Fitting a nanobody to a charged helix and a strand edge

A binder for this site has two kinds of chemistry to satisfy. One part is helical, with positively charged lysines beside a small hydrophobic patch. The other is a beta strand, which offers backbone hydrogen bonds, a tyrosine and several polar side chains. Water already serves the polar groups well, so a binder has to make up for what it displaces.

The target is an HMA domain-containing protein from Pentapetalae, possibly just one domain of it: MANVVEVKVGLHCEDCIKKILKAIKKIEDIETYNVDTQLNKVMVTGNVTTEQVIRVLQKIGKNATAWEDAETNK

The starting binder is a nanobody of 117 residues: QLQLVESGGGLVQAGGSMRLSCAASGFNFDYETGWHRQAPGKQRELVAKIDGGDTDYDDSVKGRFTISRDNTKNTVYLQMNSLKVEDTAVYYCAADAFTAGQLSLYWGQGTQVTVSS

A model of the two together, with the target as the first chain:
Amino acid sequence: MANVVEVKVGLHCEDCIKKILKAIKKIEDIETYNVDTQLNKVMVTGNVTTEQVIRVLQKIGKNATAWEDAETNK
Amino acid sequence: QLQLVESGGGLVQAGGSMRLSCAASGFNFDYETGWHRQAPGKQRELVAKIDGGDTDYDDSVKGRFTISRDNTKNTVYLQMNSLKVEDTAVYYCAADAFTAGQLSLYWGQGTQVTVSS
């Protein structure tokens, strides 16, 4: 079952982008991905959950939140 | 305009050699690039990848295939030696590329490699 996962995460430098991409690629069963530096948004499609994506990013020191949760109450 | 164009495929006898090329237009090979293949009735599988100076290969091709990059020609190569009938597939080049504020995976249209016994 393929899911679309979107998270907000800081994308301020090329080094950050490369680290984030490497971490995401360690997740098995990924179909597609996109990193949008204007929106600070990472999208991953595949047999993947939002929790998995947030956890792999936390392991490299990147705090990520689910995209929909990041915009309200701020 | 971003393009990946594969070339070099064709018919070759088992035991033979072939070199595939993947030329990029509109971007540079600054991120990971890889070769994938899809045999009839099978899922597409990663064959080899290169990122900077680091390379990695599927176990089925180790020692026979070599991926390399020539930044002066903006081209990535797959040298295939000791070809087997089982290597018959459409070979696709794939590259991560950054453009217009986004990093995405781009694919070429594929080149057929047929290995005859």
């Amino acid at each position: 079952m393929a899911n679309v996962v979107e998270v907000k995460v800081g994308l301020h430098c090329e080094d950050c982008i490369k680290k984030i991409l490497k971490a995401i690629k360690k997740i098995e069963d990924i179909e597609t991905y996109n990193v949008d530096t204007q929106l600070n948004k990472v999208m991953v499609t595949g047999n993947v959950t939002t929790e998995q994506v947030i956890r792999v990013l936390q392991k490299i020191g990147k705090n990520a939140t689910a995209w929909e949760d990041a915009e309200t109450n701020k | 305009q971003l393009q990946l164009v594969e070339s070099g495929g064709g018919l070759v006898q088992a035991g033979g050699s072939m070199r595939l090329s993947c030329a990029a237009s509109g971007f540079n090979f600054d991120y990971e690039t890889g070769w994938h293949r899809q045999a009839p009735g099978k899922q597409r599988e990663l064959v080899a990848k290169i990122d900077g100076g680091d390379t990695d290969y599927d176990d089925s091709v180790k020692g026979r295939f070599t991926i390399s990059r020539d930044n002066t020609k903006n081209t990535v190569y797959l040298q295939m030696n000791s070809l087997k009938v089982e290597d018959t597939a459409v070979y696709y080049c794939a590259a991560d590329a950054f453009t217009a504020g986004q990093l995405s995976l781009y694919w070429g249209q594929g080149t057929q490699v047929t290995v005859s016994s």

Every structure and every gain, loss or tie described here is computed rather than measured. Residues are numbered sequentially along each chain, not by an antibody scheme.

Of the nanobody's three binding loops, CDR3 makes most of the starting contacts. Its residues 101 to 105 run along the target's strand, while its Asp96 pairs with target Lys25. In CDR1, Glu32 pairs with the same lysine, and Tyr31 lies against target Glu14 and Lys18. Each variant is built from the best design so far and compared with it.

For binding to the target, isoleucine in place of Leu103 in CDR3 is predicted to be beneficial. Both residues rest against target Leu21 and share a backbone hydrogen bond with target Val35, while binder Phe98 loses its contact with target Thr37. The contacts don't explain the gain, though isoleucine branches close to the backbone and may favor an extended, strand-like shape. The change is kept.

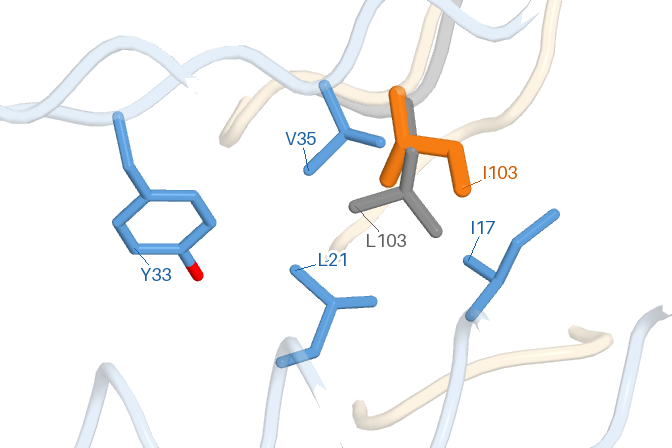
Isoleucine (orange) in place of Leu103 (gray), with target Ile17, Leu21, Tyr33 and Val35 in blue. Throughout, dashed lines are the polar contacts of just the one model drawn; only those that persist from model to model count as bonds in the text.

Isoleucine in place of Thr99 in CDR3 is expected to leave the nanobody binding about as tightly. Neither residue has a lasting contact with the target, so the added hydrophobic surface presumably has nothing to cover. Thr99 stays.

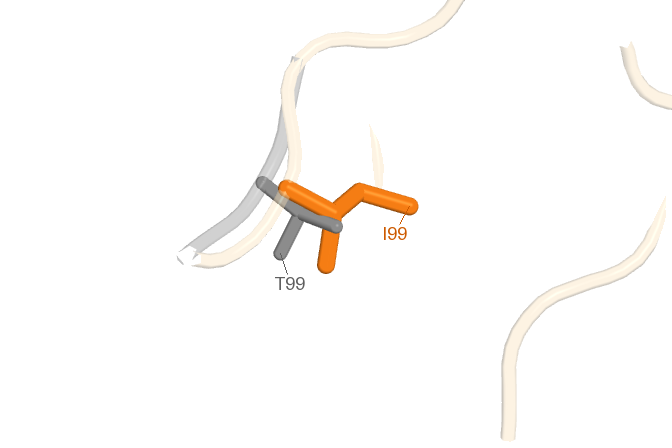
Isoleucine in place of Thr99, with no target residue near enough to draw.

Relative to the best design so far, tyrosine in place of Ile103 with leucine in place of Ser104 weakens the modelled association. The tyrosine keeps the old contacts and also reaches target Ile17 and Thr37, while the leucine touches target Asn34 without serine's hydrogen bond. Elsewhere, binder Trp107 gains a hydrogen bond to the backbone of target Glu31, and binder Tyr31 leaves target Glu14. Either the bulky ring or the missing hydroxyl could be responsible, and both changes are dropped.

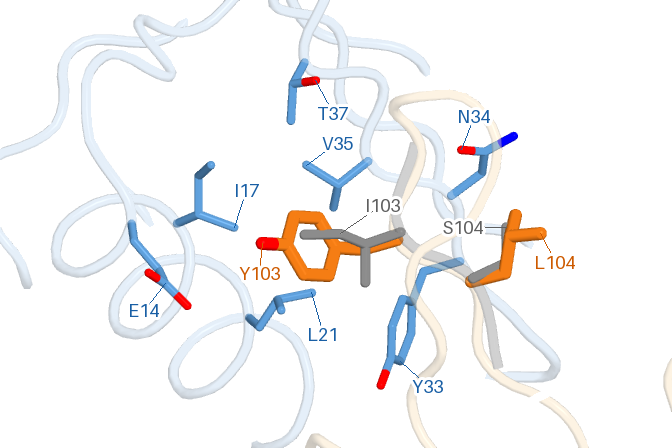
Tyrosine in place of Ile103 and leucine in place of Ser104, near target Ile17, Leu21, Asn34, Val35 and Thr37.

Leucine in place of Ser104 together with phenylalanine in place of Leu105 compromises predicted affinity. The hydrogen bond to target Asn34 again gives way to simple packing, and phenylalanine meets target Tyr33 as leucine does. This repeat suggests that the asparagine prefers a small polar partner, although Leu104 is never tested alone. Neither change is kept.

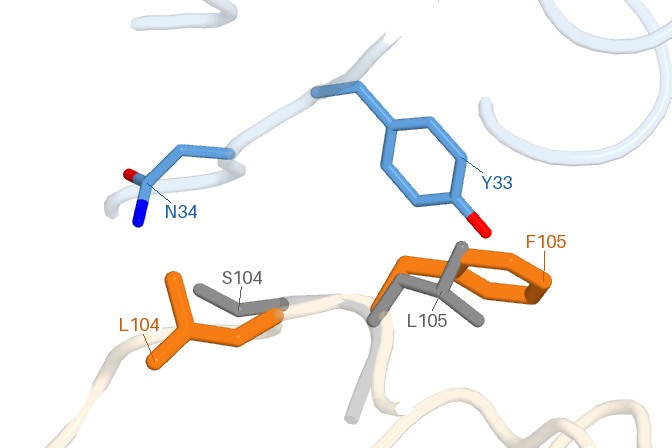
Leucine in place of Ser104 and phenylalanine in place of Leu105, beside target Tyr33 and Asn34.

Glutamine in place of Tyr31 in CDR1, with tyrosine in place of Gln102 in CDR3, is computed to be detrimental to binding. Where the old ring covers target Glu14 and Lys18, Gln31 only grazes the lysine. Tyr102 holds on to target Asp36 but loses Asn34. New hydrogen bonds from binder Leu105 and Trp107 to target residues 31 to 33 apparently fail to compensate, and the variant is set aside.

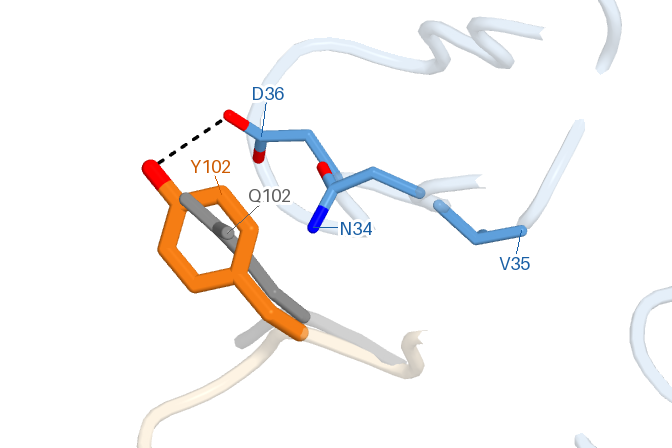
Tyrosine in place of Gln102, with target Asn34, Val35 and Asp36.

Arginine in place of Tyr31, with aspartate in place of Gly53 in CDR2, should leave binding about as tight, according to the prediction. Arginine exchanges the ring's packing for a salt bridge, a pairing of opposite charges, with target Glu14. Position 53 engages the target in neither form, and the hydrogen bonds from binder Leu105 and Trp107 appear again. Gains and losses may cancel, and the best design so far stands.

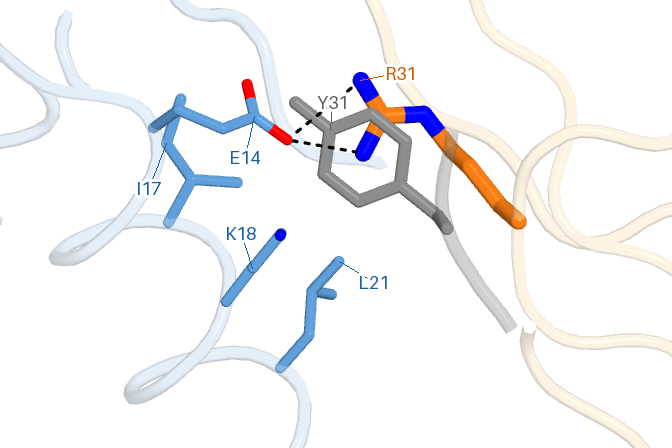
Arginine in place of Tyr31, facing target Glu14, Ile17, Lys18 and Leu21.

Compared with the best design so far, isoleucine in place of Gln102 does not appreciably alter the predicted association. It still lies against target Asn34 and Asp36, but glutamine's hydrogen bonds to both disappear, as does the one from binder Ser104 to target Asn34. These bonds may be worth little more than bonds to water, so a lost hydrogen bond may not explain the Leu104 variants either. Gln102 remains.

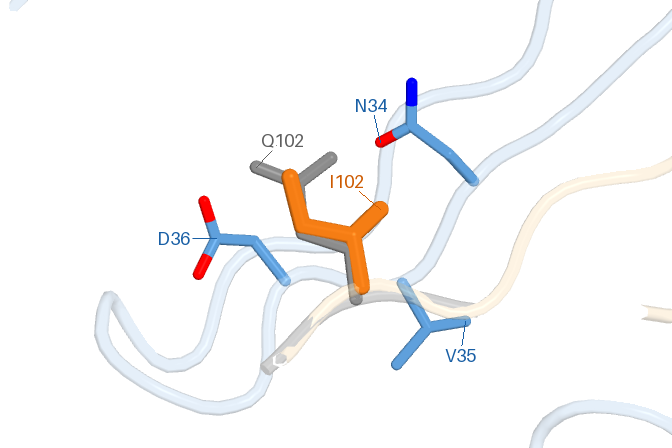
Isoleucine in place of Gln102, beside target Asn34, Val35 and Asp36.

Valine in place of Leu105 lowers the computed affinity. Both side chains touch target Tyr33, so the contacts give no clear cause, though the shorter valine may fit the ring less well. This single change shows that the position is sensitive to more than hydrophobic character, and it is not kept.

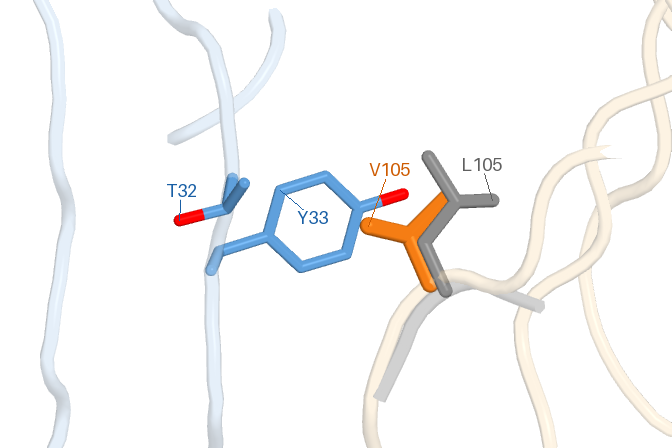
Valine in place of Leu105, with target Thr32 and Tyr33.

For predicted binding, lysine in place of Asp96 with leucine in place of Gly101, both in CDR3, is severely detrimental. Asp96 forms a salt bridge with target Lys25 and both touches and hydrogen bonds to target Tyr33, while the backbone of Gly101 bonds to target Thr37. The variant cannot be placed reliably on the target, so its contacts are unknown. Repulsion between lysines is a plausible cause, as is crowding where the glycine sat. Both changes are discarded.

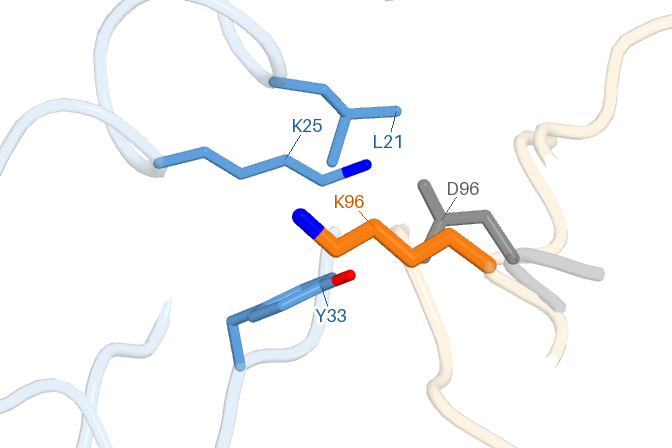
Lysine in place of Asp96, laid onto the earlier design's pose beside target Leu21, Lys25 and Tyr33.

Arginine in place of Tyr31, now with glycine in place of Ala100 in CDR3, is expected to leave the binder holding about as tightly. Arginine again trades packing for a salt bridge with target Glu14, and position 100 has no stable contact before or after. Binder Leu105 adds contacts with target Thr32 and Tyr33 to no evident benefit. Neither change is carried forward.

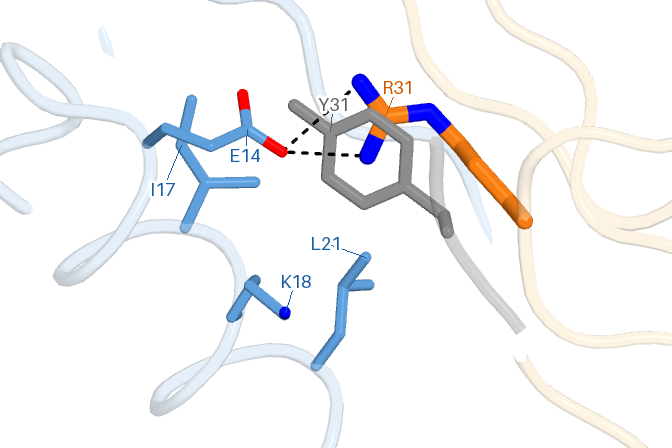
Arginine in place of Tyr31, near target Glu14, Ile17, Lys18 and Leu21.

Against the best design so far, methionine in place of Tyr31 with tyrosine in place of Leu105 weakens the modelled association. Methionine keeps target Lys18 but loses Glu14, Tyr105 still meets target Tyr33, and binder Phe98 regains target Thr37. As with phenylalanine, a ring at 105 may fit poorly, but each comes with a second change that could be responsible. The variant is dropped.

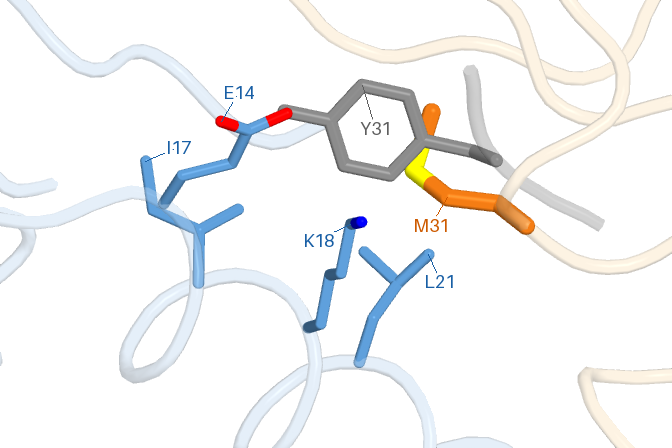
Methionine in place of Tyr31, with target Glu14, Ile17, Lys18 and Leu21.

Glycine in place of Tyr31, combined with glutamate in place of Asp51 in CDR2, boosts predicted affinity. The ring's contacts with target Glu14 and Lys18 vanish, along with Asp51's faint touch on that lysine, and neither new residue settles against the target. Binder Leu105 gains packing against target Thr32 and backbone hydrogen bonds to Thr32 and Tyr33, but these also occur in variants that do not improve, so the gain is unexplained. Both changes join Ile103.

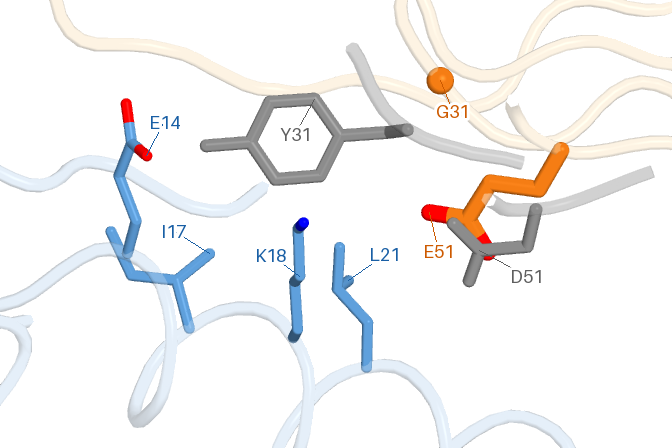
Glycine in place of Tyr31 and glutamate in place of Asp51, with target Glu14, Ile17, Lys18 and Leu21.

Leucine in place of Gly31 with proline in place of Leu105 is predicted to benefit binding. Leu31 and binder Glu51 now lie against target Lys18, whose long carbon chain offers a hydrophobic surface. Proline, which has no backbone NH, keeps the packing on target Tyr33 but loses leucine's hydrogen bonds and its contact with target Thr32. Binder Glu32 also stops packing against target Lys25, and binder Trp107 loses its bond to target Glu31. A stiffer CDR3, better cover for Lys18, or both may outweigh these losses. The pair is kept.

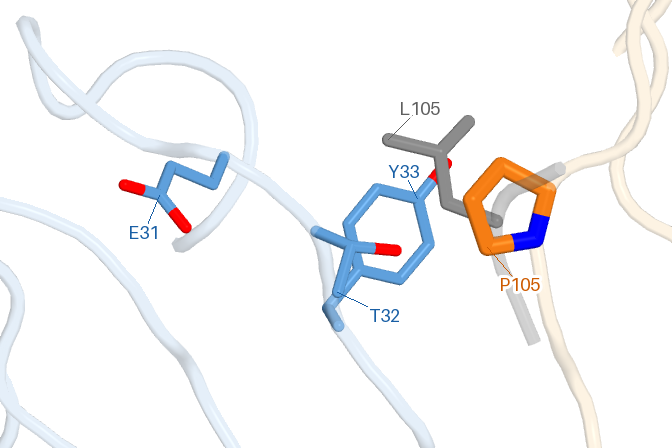
Proline in place of Leu105, beside target Glu31, Thr32 and Tyr33.

Tyrosine in place of Glu32 in CDR1, with arginine in place of Gln102, is expected to leave binding about as tight. Tyr32 rests against target Lys25 without glutamate's salt bridge, while Arg102 gives up the hydrogen bond to target Asn34 and pairs with target Asp36. One charge pair may simply replace the other. Neither change is adopted.

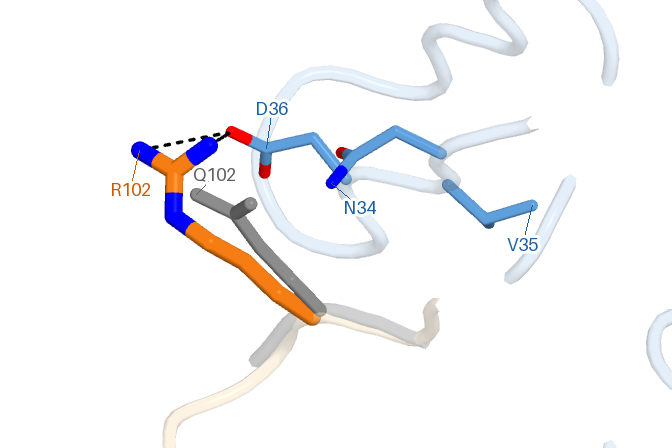
Arginine in place of Gln102, with target Asn34, Val35 and Asp36.

Relative to the best design so far, glycine in place of Asp96 greatly weakens the computed association. It removes the side chain that holds target Lys25 and Tyr33, and no dependable bound arrangement emerges. Because the change comes alone, it points to Asp96 as an anchor, probably because one carboxylate engages both helix and strand, though glycine may also loosen the loop. Asp96 stays.

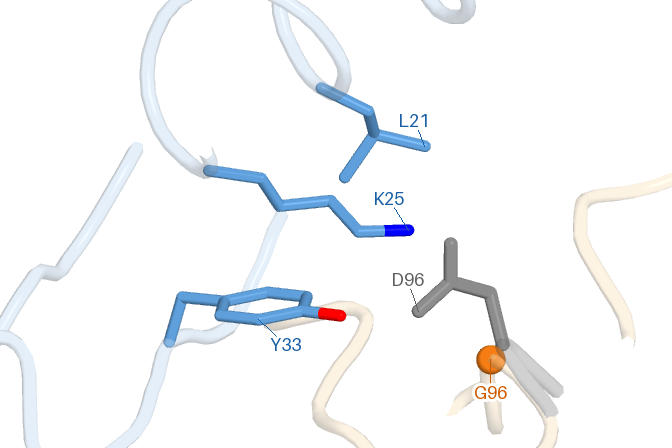
Glycine in place of Asp96, laid onto the earlier design's pose with target Leu21, Lys25 and Tyr33.

Threonine in place of Asn28 in CDR1, with leucine in place of Pro105, sharply compromises predicted affinity. Leucine restores the backbone hydrogen bonds to target Thr32 and Tyr33, and binder Glu32 again packs against target Lys25. However, binder Glu51 and Ile103 lose their packing on target Lys18 and Val35, respectively. Position 28 has no lasting contact either way, so losing proline is the likelier cause. The variant is rejected.

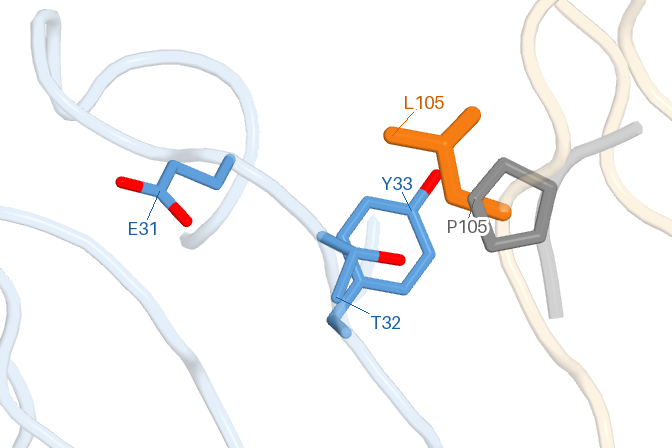
Leucine in place of Pro105, beside target Glu31, Thr32 and Tyr33.

For modelled binding, aspartate in place of Glu51 with methionine in place of Pro105 is strongly detrimental. Glu51 touches target Lys18 and forms a salt bridge with target Lys22, and the shorter aspartate does neither. Methionine still meets target Tyr33 but is far more flexible than proline. Lost reach and lost rigidity could both contribute, and neither change is kept.

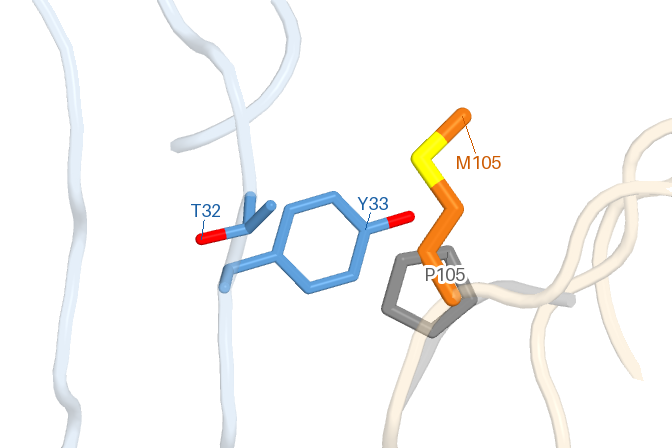
Methionine in place of Pro105, with target Thr32 and Tyr33.

The best design overall differs from the start by Leu31, Glu51, Ile103 and Pro105. It is predicted to bind far better, with moderate confidence in its modelled interface.

Its sequence is: QLQLVESGGGLVQAGGSMRLSCAASGFNFDLETGWHRQAPGKQRELVAKIEGGDTDYDDSVKGRFTISRDNTKNTVYLQMNSLKVEDTAVYYCAADAFTAGQISPYWGQGTQVTVSS

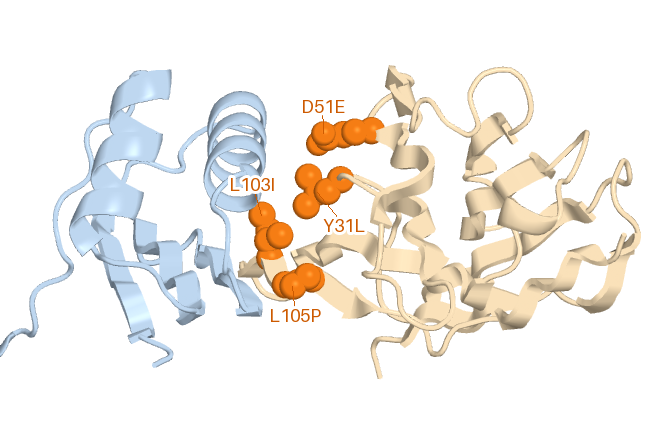
The whole final complex, with the target pale blue, the binder pale orange and the side chains that differ from the start as orange spheres.

On the helical side, the predictions favor acidic side chains that reach the target's lysines. Binder Asp96 has the firmest support, linking target Lys25 and Tyr33. Binder Glu51 reaches target Lys22, while binder Glu32 appears replaceable, at least alongside Arg102. Binder Leu31 covers target Lys18, though its own contribution is never isolated.

Along the strand, they favor backbone pairing through binder Gly101 and Ile103, with the isoleucine against target Leu21 and Val35, followed by a small polar Ser104 and a rigid Pro105 against target Tyr33. Support for the glycine, serine and proline comes only from paired changes. Binder position 102 is more forgiving and accepts isoleucine as readily as glutamine.

The predictions argue against removing the acid at binder position 96 or putting valine at 105, and more tentatively against leucine at 104 and flexible or aromatic side chains at 105. Extra hydrogen bonds and salt bridges do not reliably help. This target appears to want a well-placed acidic anchor and a loop shaped to lie along its strand.